# Editing a nanobody against a Leptospira OmpA family protein

The starting design was a 120-residue nanobody (VHH) set against an OmpA family protein from Leptospira, possibly a single domain of it.

Target: MLASLEGKRFQIEGHTDDTPTGIKGYTNWELASSRALNVLHTMIKAGMPEERISAASMGASRPALPNTSPENRSANRRIEIVIVPDLTNLPGMEELKKYSN

Starting nanobody: QVQLQESGGGLVQPGGSLRLSCAASGSIPSDNTMGWYRQTPGNQRELVATITTGGKAEYADSLKGRFTISRENAENTVYLQMNSLKPEDTAIYYCKYPYRLYDYIYIVYWGQGTQVTVSS

Structure prediction before any mutation:
Amino acid sequence: MLASLEGKRFQIEGHTDDTPTGIKGYTNWELASSRALNVLHTMIKAGMPEERISAASMGASRPALPNTSPENRSANRRIEIVIVPDLTNLPGMEELKKYSN
Amino acid sequence: QVQLQESGGGLVQPGGSLRLSCAASGSIPSDNTMGWYRQTPGNQRELVATITTGGKAEYADSLKGRFTISRENAENTVYLQMNSLKPEDTAIYYCKYPYRLYDYIYIVYWGQGTQVTVSS
């Protein structure tokens, strides 16, 4: 597990659909930021080195699918972890949770 | 880990056709969605098409039915058939694999890109 993450950097990107939050002064940029930061904090608490991880908000600006159906909007409400190429071969830490649901 | 390899790009005249391929290898889950994106210098990557394991395709509105995405599940390969190519289709085309890690959280893999150039 650790060897697969060795030396890699991760950016946690928050994404929303195009539905307004309905909260004055709190846009989809804020919502995506909050979700990305929650994932970032969870990963740091699980041992991810702080220098290897960052968070960013994309708001609704980068849909994975057109926002033309409820199903597509649900798919756009997501977190993407972008793996940056190894800068060094430093050990990484485990992800939030192993996949297999 | 997932590795993606794009191929099929090249130089083509306006009105021509190209077929791009993206082969995925490594630890590939049986249920996945793959897609094609493109990028011109100075701009962000934009969605071209996606396809689910079940064959459901989605396209960017601007393509006017000129592009068709398909997949061969036995080979974990996704194809983009590009017809009636125009100079504005000139871009680096990237394969994207959003690997579902947990719930709404994905690890995103990108291919290296393949250049498509449409010019007379």

Numbering is sequential along each chain, with no antibody scheme applied. All structures were modeled, so every effect on binding is a prediction rather than a measurement.

The nanobody's CDR3 lay along the target strand running from R78 to I83, with Y104, Y106 and V108 making backbone hydrogen bonds to it. Binder I105, I107 and Y109 met the strand's isoleucines, while binder K96 formed a salt bridge with target E80, close to the like charge of R78. At a neighboring target loop, framework Q44 met R62, and CDR2 residues T50 and E58 rested on L65.

Each round edited the nanobody of the incumbent, the best design so far.

## Round 1

The edits were P98S, R100A and I107L, all in CDR3. Only I107 had a steady contact, with target I83.

Predicted binding was stronger, and this became the incumbent. L107 reached target I81 as well as I83. Framework Y37 and L47 engaged the target's R62–L65 loop as Q44 and T50 loosened. S98 and A100 made no steady contact, and the gain could not be assigned to one edit.

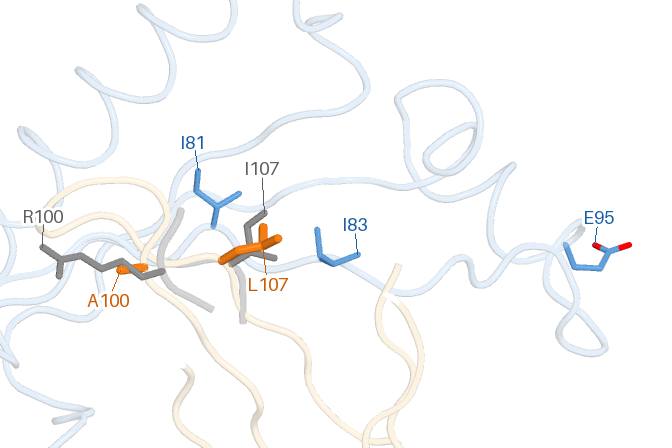
I107L and R100A with target I81, I83 and E95, showing old side chains in gray, new ones in orange and target residues in blue. Dashes in these pictures mark polar contacts in a single prediction; only those that persist from model to model count as bonds in the text.

## Round 2

Next came T53S, S98W, L101D and V108A. V108 had rested on target E80 and V82, L101 had grazed I81, and the others had no steady partner.

The set was computed to be strongly unfavorable. W98 reached target A64, but A108 lost V82 and the backbone bond to I83. Placing aspartate near hydrophobic I81 may also have cost something.

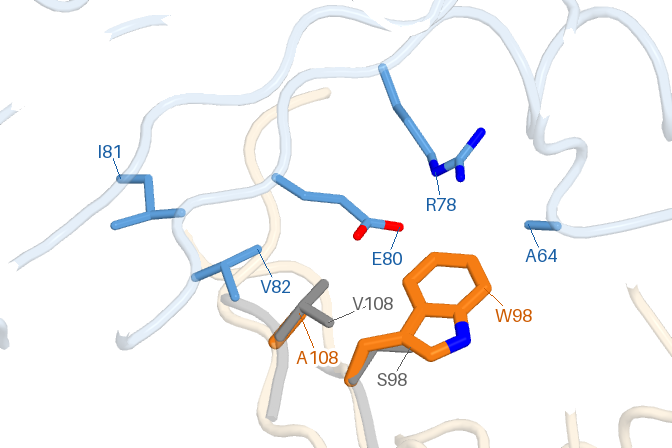
V108A and S98W with target A64, E80 and V82.

## Round 3

This round combined T50L, K96N and Y104N. T50 had brushed target A64 and L65, K96 had paired with E80, and Y104 had lain against R78 and I79.

Predicted binding was much weaker. The salt bridge vanished, N104 kept only its backbone bond to target I79, and binder Y37 and L47 lost loop contacts. Weakening both patches together was a plausible cause.

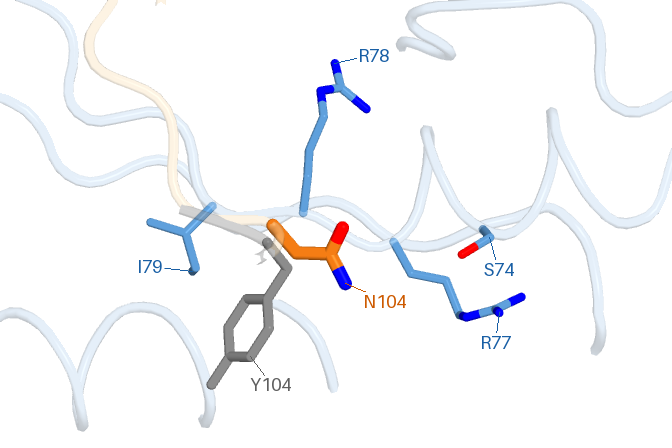
Y104N with target S74, R77, R78 and I79.

## Round 4

E58D, A100I and I105M were tried together. E58 had touched target L65, I105 had touched I79 and I81, and A100 had no steady contact.

Predicted binding was about the same, so the incumbent stayed. D58 kept target L65, and M105 kept I79 but not I81. Both edits preserved their side chain's character, which probably explained the tolerance.

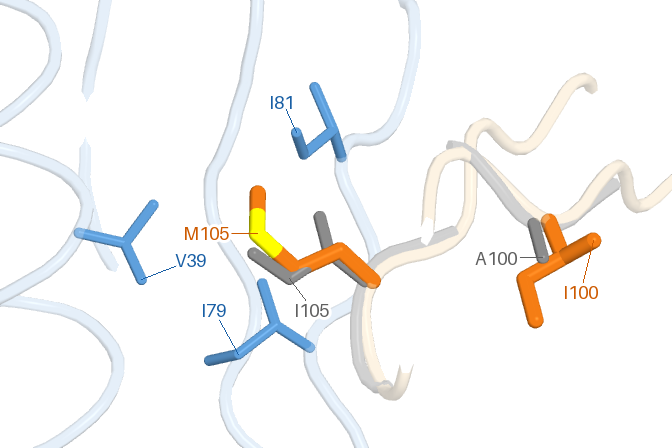
I105M and A100I with target V39, I79 and I81.

## Round 5

The edits were L101F, I105N and Y109M. L101 had skimmed target I81, I105 had sat against I79 and I81, and Y109 against I83.

They were computed to be very unfavorable. M109 retained target I83, but N105 hardly reached I79, and binder Y37 left the loop. A polar amide probably suited the isoleucine surface poorly.

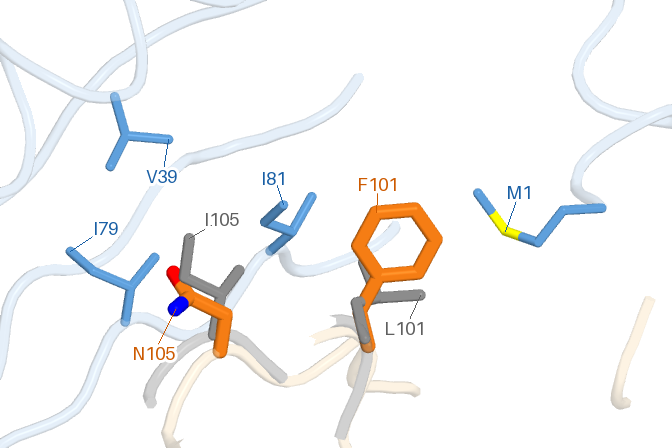
I105N and L101F with target V39, I79 and I81.

## Round 6

Y59V, Y104I, Y106Q and V108Y came next. Y59 had grazed target P66, Y104 and Y106 had leaned on R78, and V108 on E80 and V82.

Predicted binding was far weaker, with no reliable placement of the nanobody. All the residues pairing with the target's backbone had changed at once, which may have disrupted the strand's fit.

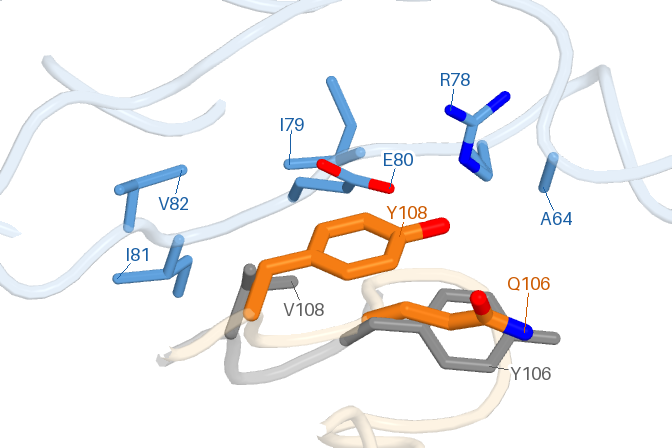
V108Y and Y106Q, with the variant laid onto the earlier design's pose, beside target R78, E80 and V82.

## Round 7

This variant carried Y59I, V108D and Y109K. The old residues had met target P66 (lightly), E80 and V82, and I83, respectively.

The result was computed to be strongly unfavorable, and the pose was uncertain. In the incumbent's arrangement, D108 would have faced the like charge of target E80, a likely source of repulsion.

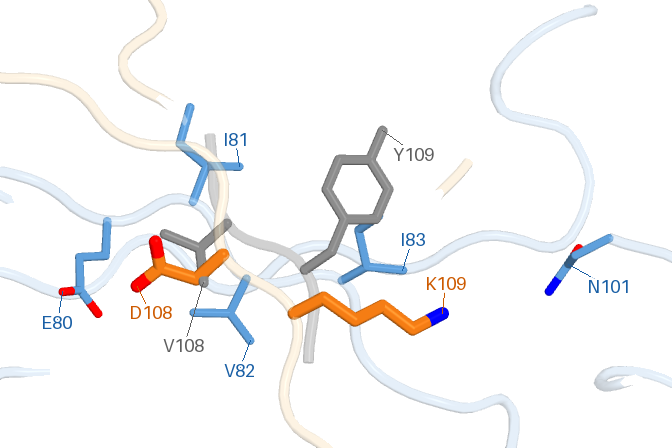
V108D and Y109K with target E80, V82 and I83.

## Round 8

I105N, Y106W and V108S altered the middle of the paired strand. I105 had covered target I79 and I81, Y106 had met R78, and V108 had met E80 and V82.

Predicted binding became much weaker, without a dependable pose. Asparagine and serine removed hydrophobic surface and generally favor strands less than isoleucine and valine, so packing and pairing may both have suffered.

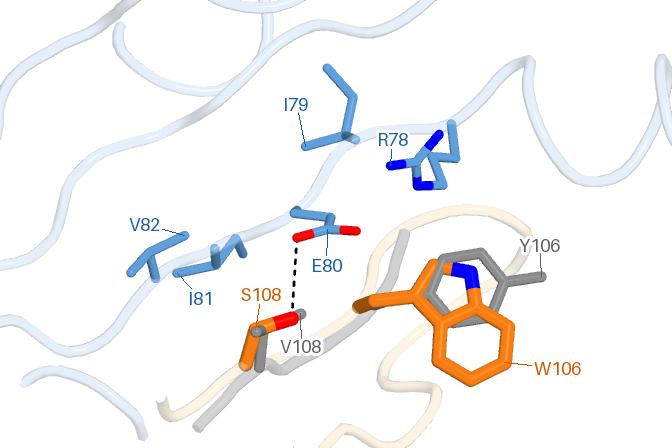
Y106W and V108S with target R78, E80 and V82.

## Round 9

The edits were K96F, L101I and Y104F. K96 had bridged to target E80, L101 had brushed I81, and Y104 had touched R78 and I79.

This combination was computed to be highly unfavorable. F96 had no steady partner, F104 kept just its backbone bond, and framework contacts with the target loop thinned. As in round 3, losing the salt bridge was a suspect.

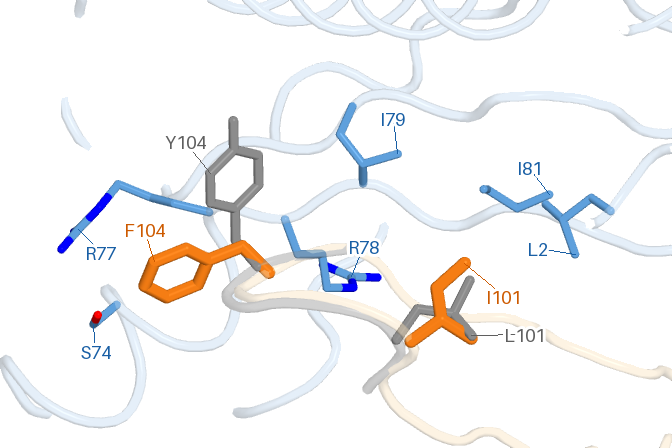
Y104F and L101I with target L2, R78, I79 and I81.

## Round 10

Y59L, K96L, Y104F and Y106F were combined. Y59 had been just within reach of target P66, K96 had paired with E80, and the CDR3 tyrosines had flanked R78.

Predicted binding was much weaker. Both phenylalanines preserved the tyrosines' packing and backbone bonds, but L96 offered no salt bridge and binder Y37 and L47 lost loop contacts. Intact strand pairing was apparently not enough.

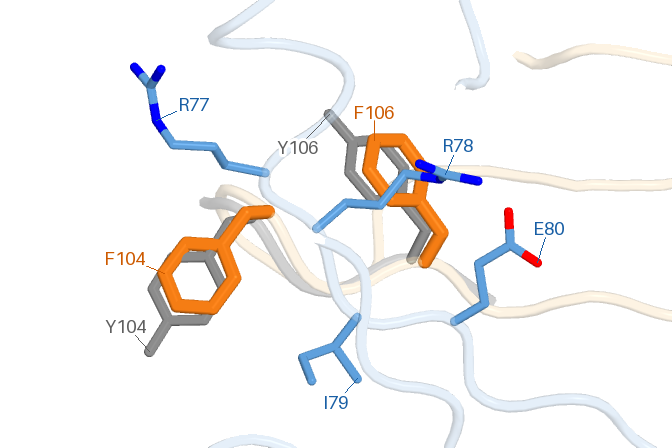
Y106F and Y104F with target R77, R78, I79 and E80.

## Round 11

Here the edits were K96A, Y104D and Y106D, replacing the partner of target E80 and the rings against R78.

They were computed to be strongly unfavorable, and no convincing pose emerged. Aspartates might have attracted target R78, but they lacked the rings' packing surface and added negative charge near an unpartnered E80.

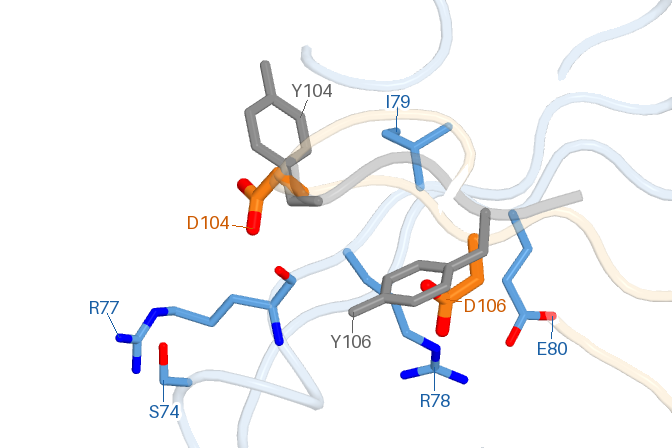
Y106D and Y104D, with the variant laid onto the earlier design's pose, beside target R78, I79 and E80.

## Round 12

This round tested E58D, L107I and V108A. E58 had touched target L65, L107 had touched I81 and I83, and V108 had touched E80 and V82.

Predicted binding was essentially unchanged, and the incumbent remained. I107 lost target I81's neighbor I83, and A108 lost V82 but kept its backbone bonds. Alanine was thus tolerable here, suggesting that round 2's decline involved its other edits.

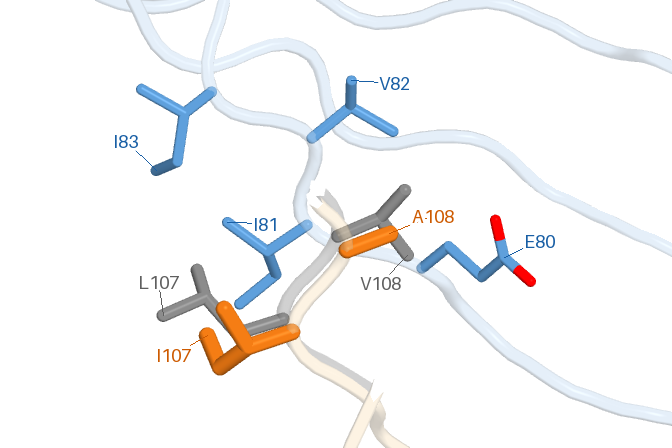
V108A and L107I with target E80, I81, V82 and I83.

## Round 13

E58D, A100I, I105M and L107I were applied together. E58 had met target L65, A100 nothing steadily, I105 had met I79 and I81, and L107 had met I81 and I83.

The set was computed to be favorable and became the incumbent. M105 lay on target I79, while I107 covered I81 and I83. Only L107I separated this from round 4, so it helped in this background, perhaps through isoleucine's preference for strands. The contacts alone did not explain the gain.

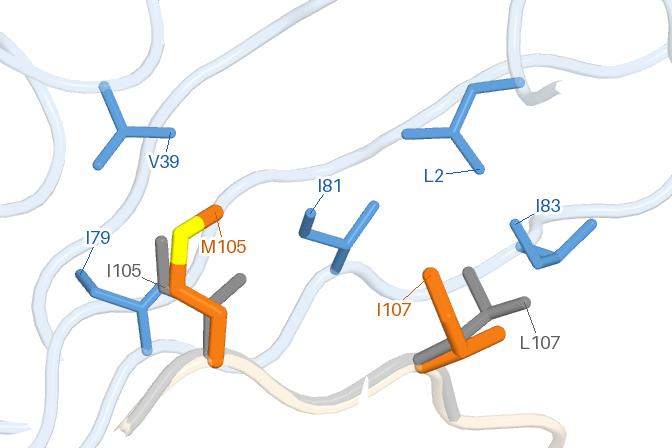
L107I and I105M with target V39, I79, I81 and I83.

## Round 14

The edits were D58E, Y104W and V108I. D58 had rested on target L65, Y104 on I79, and V108 on E80 and V82.

Predicted binding was weaker. Each larger replacement kept the same partners, so the contacts offered no explanation, though the extra bulk may have fitted less comfortably.

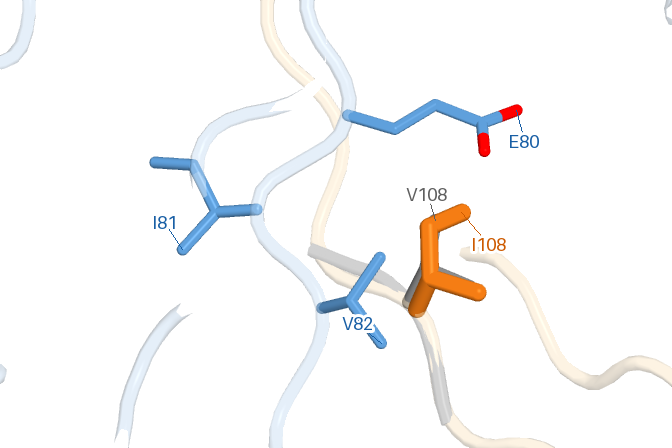
V108I with target E80, I81 and V82.

## Round 15

D58T, Y106V and I107Y followed. D58 had contacted target L65, Y106 had contacted R78, and I107 had spanned I81 and I83.

The variant was computed to be very unfavorable. T58 added target P66 and V106 still reached R78, but Y107 lost I81 and binder Y37 came off the loop. Moving the aromatic bulk along the strand may have shifted the nanobody.

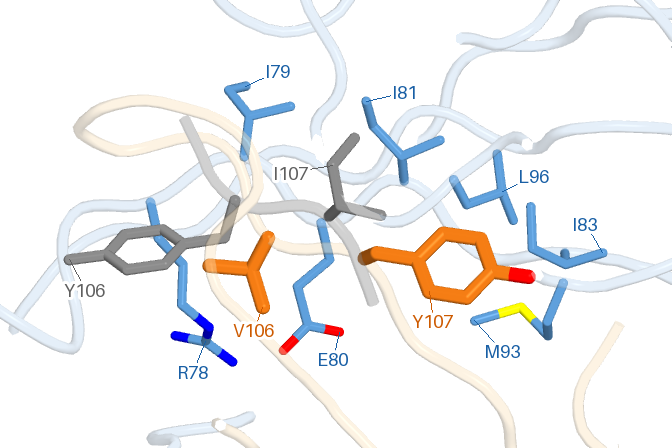
Y106V and I107Y with target R78, I81 and I83.

## Round 16

This set comprised D58Y, K96Y, Y104E and Y109F. The old residues had met target L65, E80, I79 and I83, respectively.

Predicted binding was far weaker. E104 formed a salt bridge with target R35, but Y96 only grazed E80, and binder Y37 and L47 lost loop contacts. The new ion pair apparently could not offset those losses.

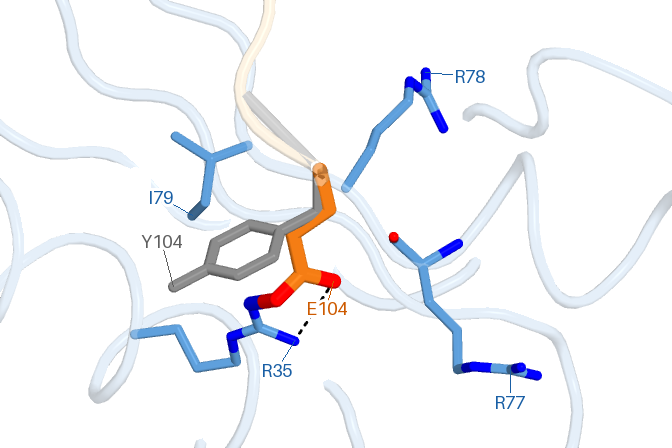
Y104E with target R35, R77, R78 and I79.

## Round 17

The edits were T50P, Y104N and Y109Q. T50 had brushed target A64 and L65, Y104 had packed and backbone-bonded with I79, and Y109 had touched I83.

Predicted binding was stronger, making this the incumbent. P50 settled on target L65, and Q109 kept I83. N104 hydrogen-bonded to the backbone of target S74 and R77 and lay against R78, while binder D58 traded L65 for a hydrogen bond to N72. The small amide seemed to suit that exposed backbone. Y104N had also appeared in round 3, alongside T50L and K96N, so its value probably depended on context.

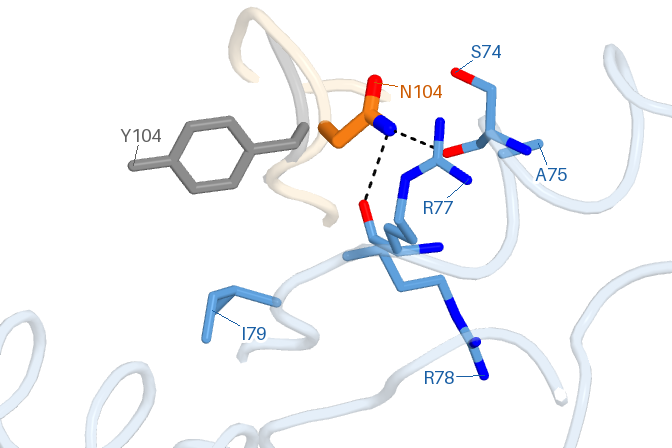
Y104N with target S74, R77, R78 and I79.

## Round 18

P50E, D58V, Y59R and Y99F were tried. P50 had sat on target L65, D58 had met P66 and N72, Y59 had skimmed P66, and Y99 had no steady partner.

The edits were computed to be strongly unfavorable. None of the new residues held a steady contact, and binder Y37 lost the loop. Glutamate probably suited target L65 poorly, and valine could not replace the hydrogen bond to N72.

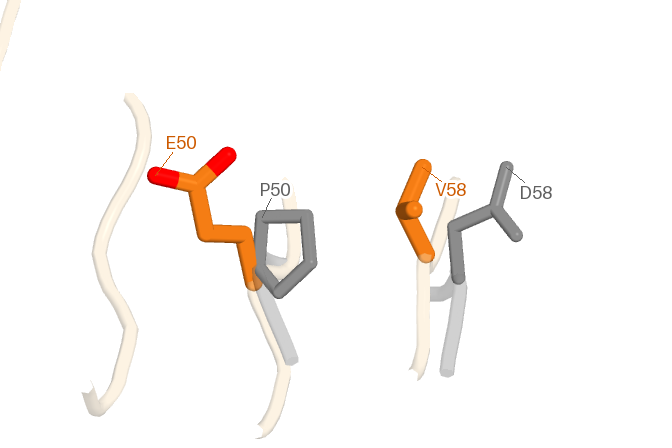
D58V and P50E, with the old binder laid onto the new pose and no target residue close enough to draw.

## What the predictions favor

The best design came from round 17, with a confidently modeled interface and much stronger predicted binding than the start. It carried T50P, E58D, P98S, R100I, Y104N, I105M and Y109Q.

Its sequence: QVQLQESGGGLVQPGGSLRLSCAASGSIPSDNTMGWYRQTPGNQRELVAPITTGGKADYADSLKGRFTISRENAENTVYLQMNSLKPEDTAIYYCKYSYILYDNMYIVQWGQGTQVTVSS

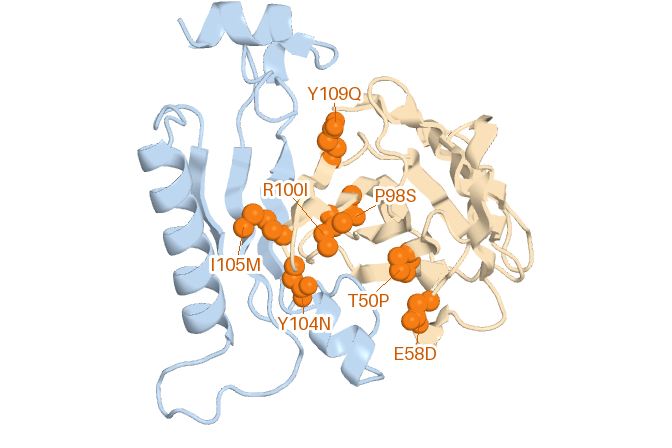
The whole final complex, with the target in pale blue, the binder in pale orange and side chains that differ from the start as orange spheres.

The predictions favored a CDR3 paired with the backbone of target I79, I81 and I83. Hydrophobic, nonaromatic side chains at binder 105 and 107 suited those isoleucines, and valine at 108 suited target E80 and V82. They also favored tyrosine at binder 106 against target R78 and lysine at 96 opposite E80. Every variant replacing either fared much worse, although neither was changed alone. With K96 present, asparagine at binder 104 could bond to the backbone of target S74 and R77.

At the target loop, the predictions favored binder Y37 on R62 and P63, nonpolar L47 and P50 on L65, and D58 reaching N72. They argued against combinations that removed the salt bridge, put a polar residue at binder 105, brought charge or bulk to 108, or pulled the framework off the loop.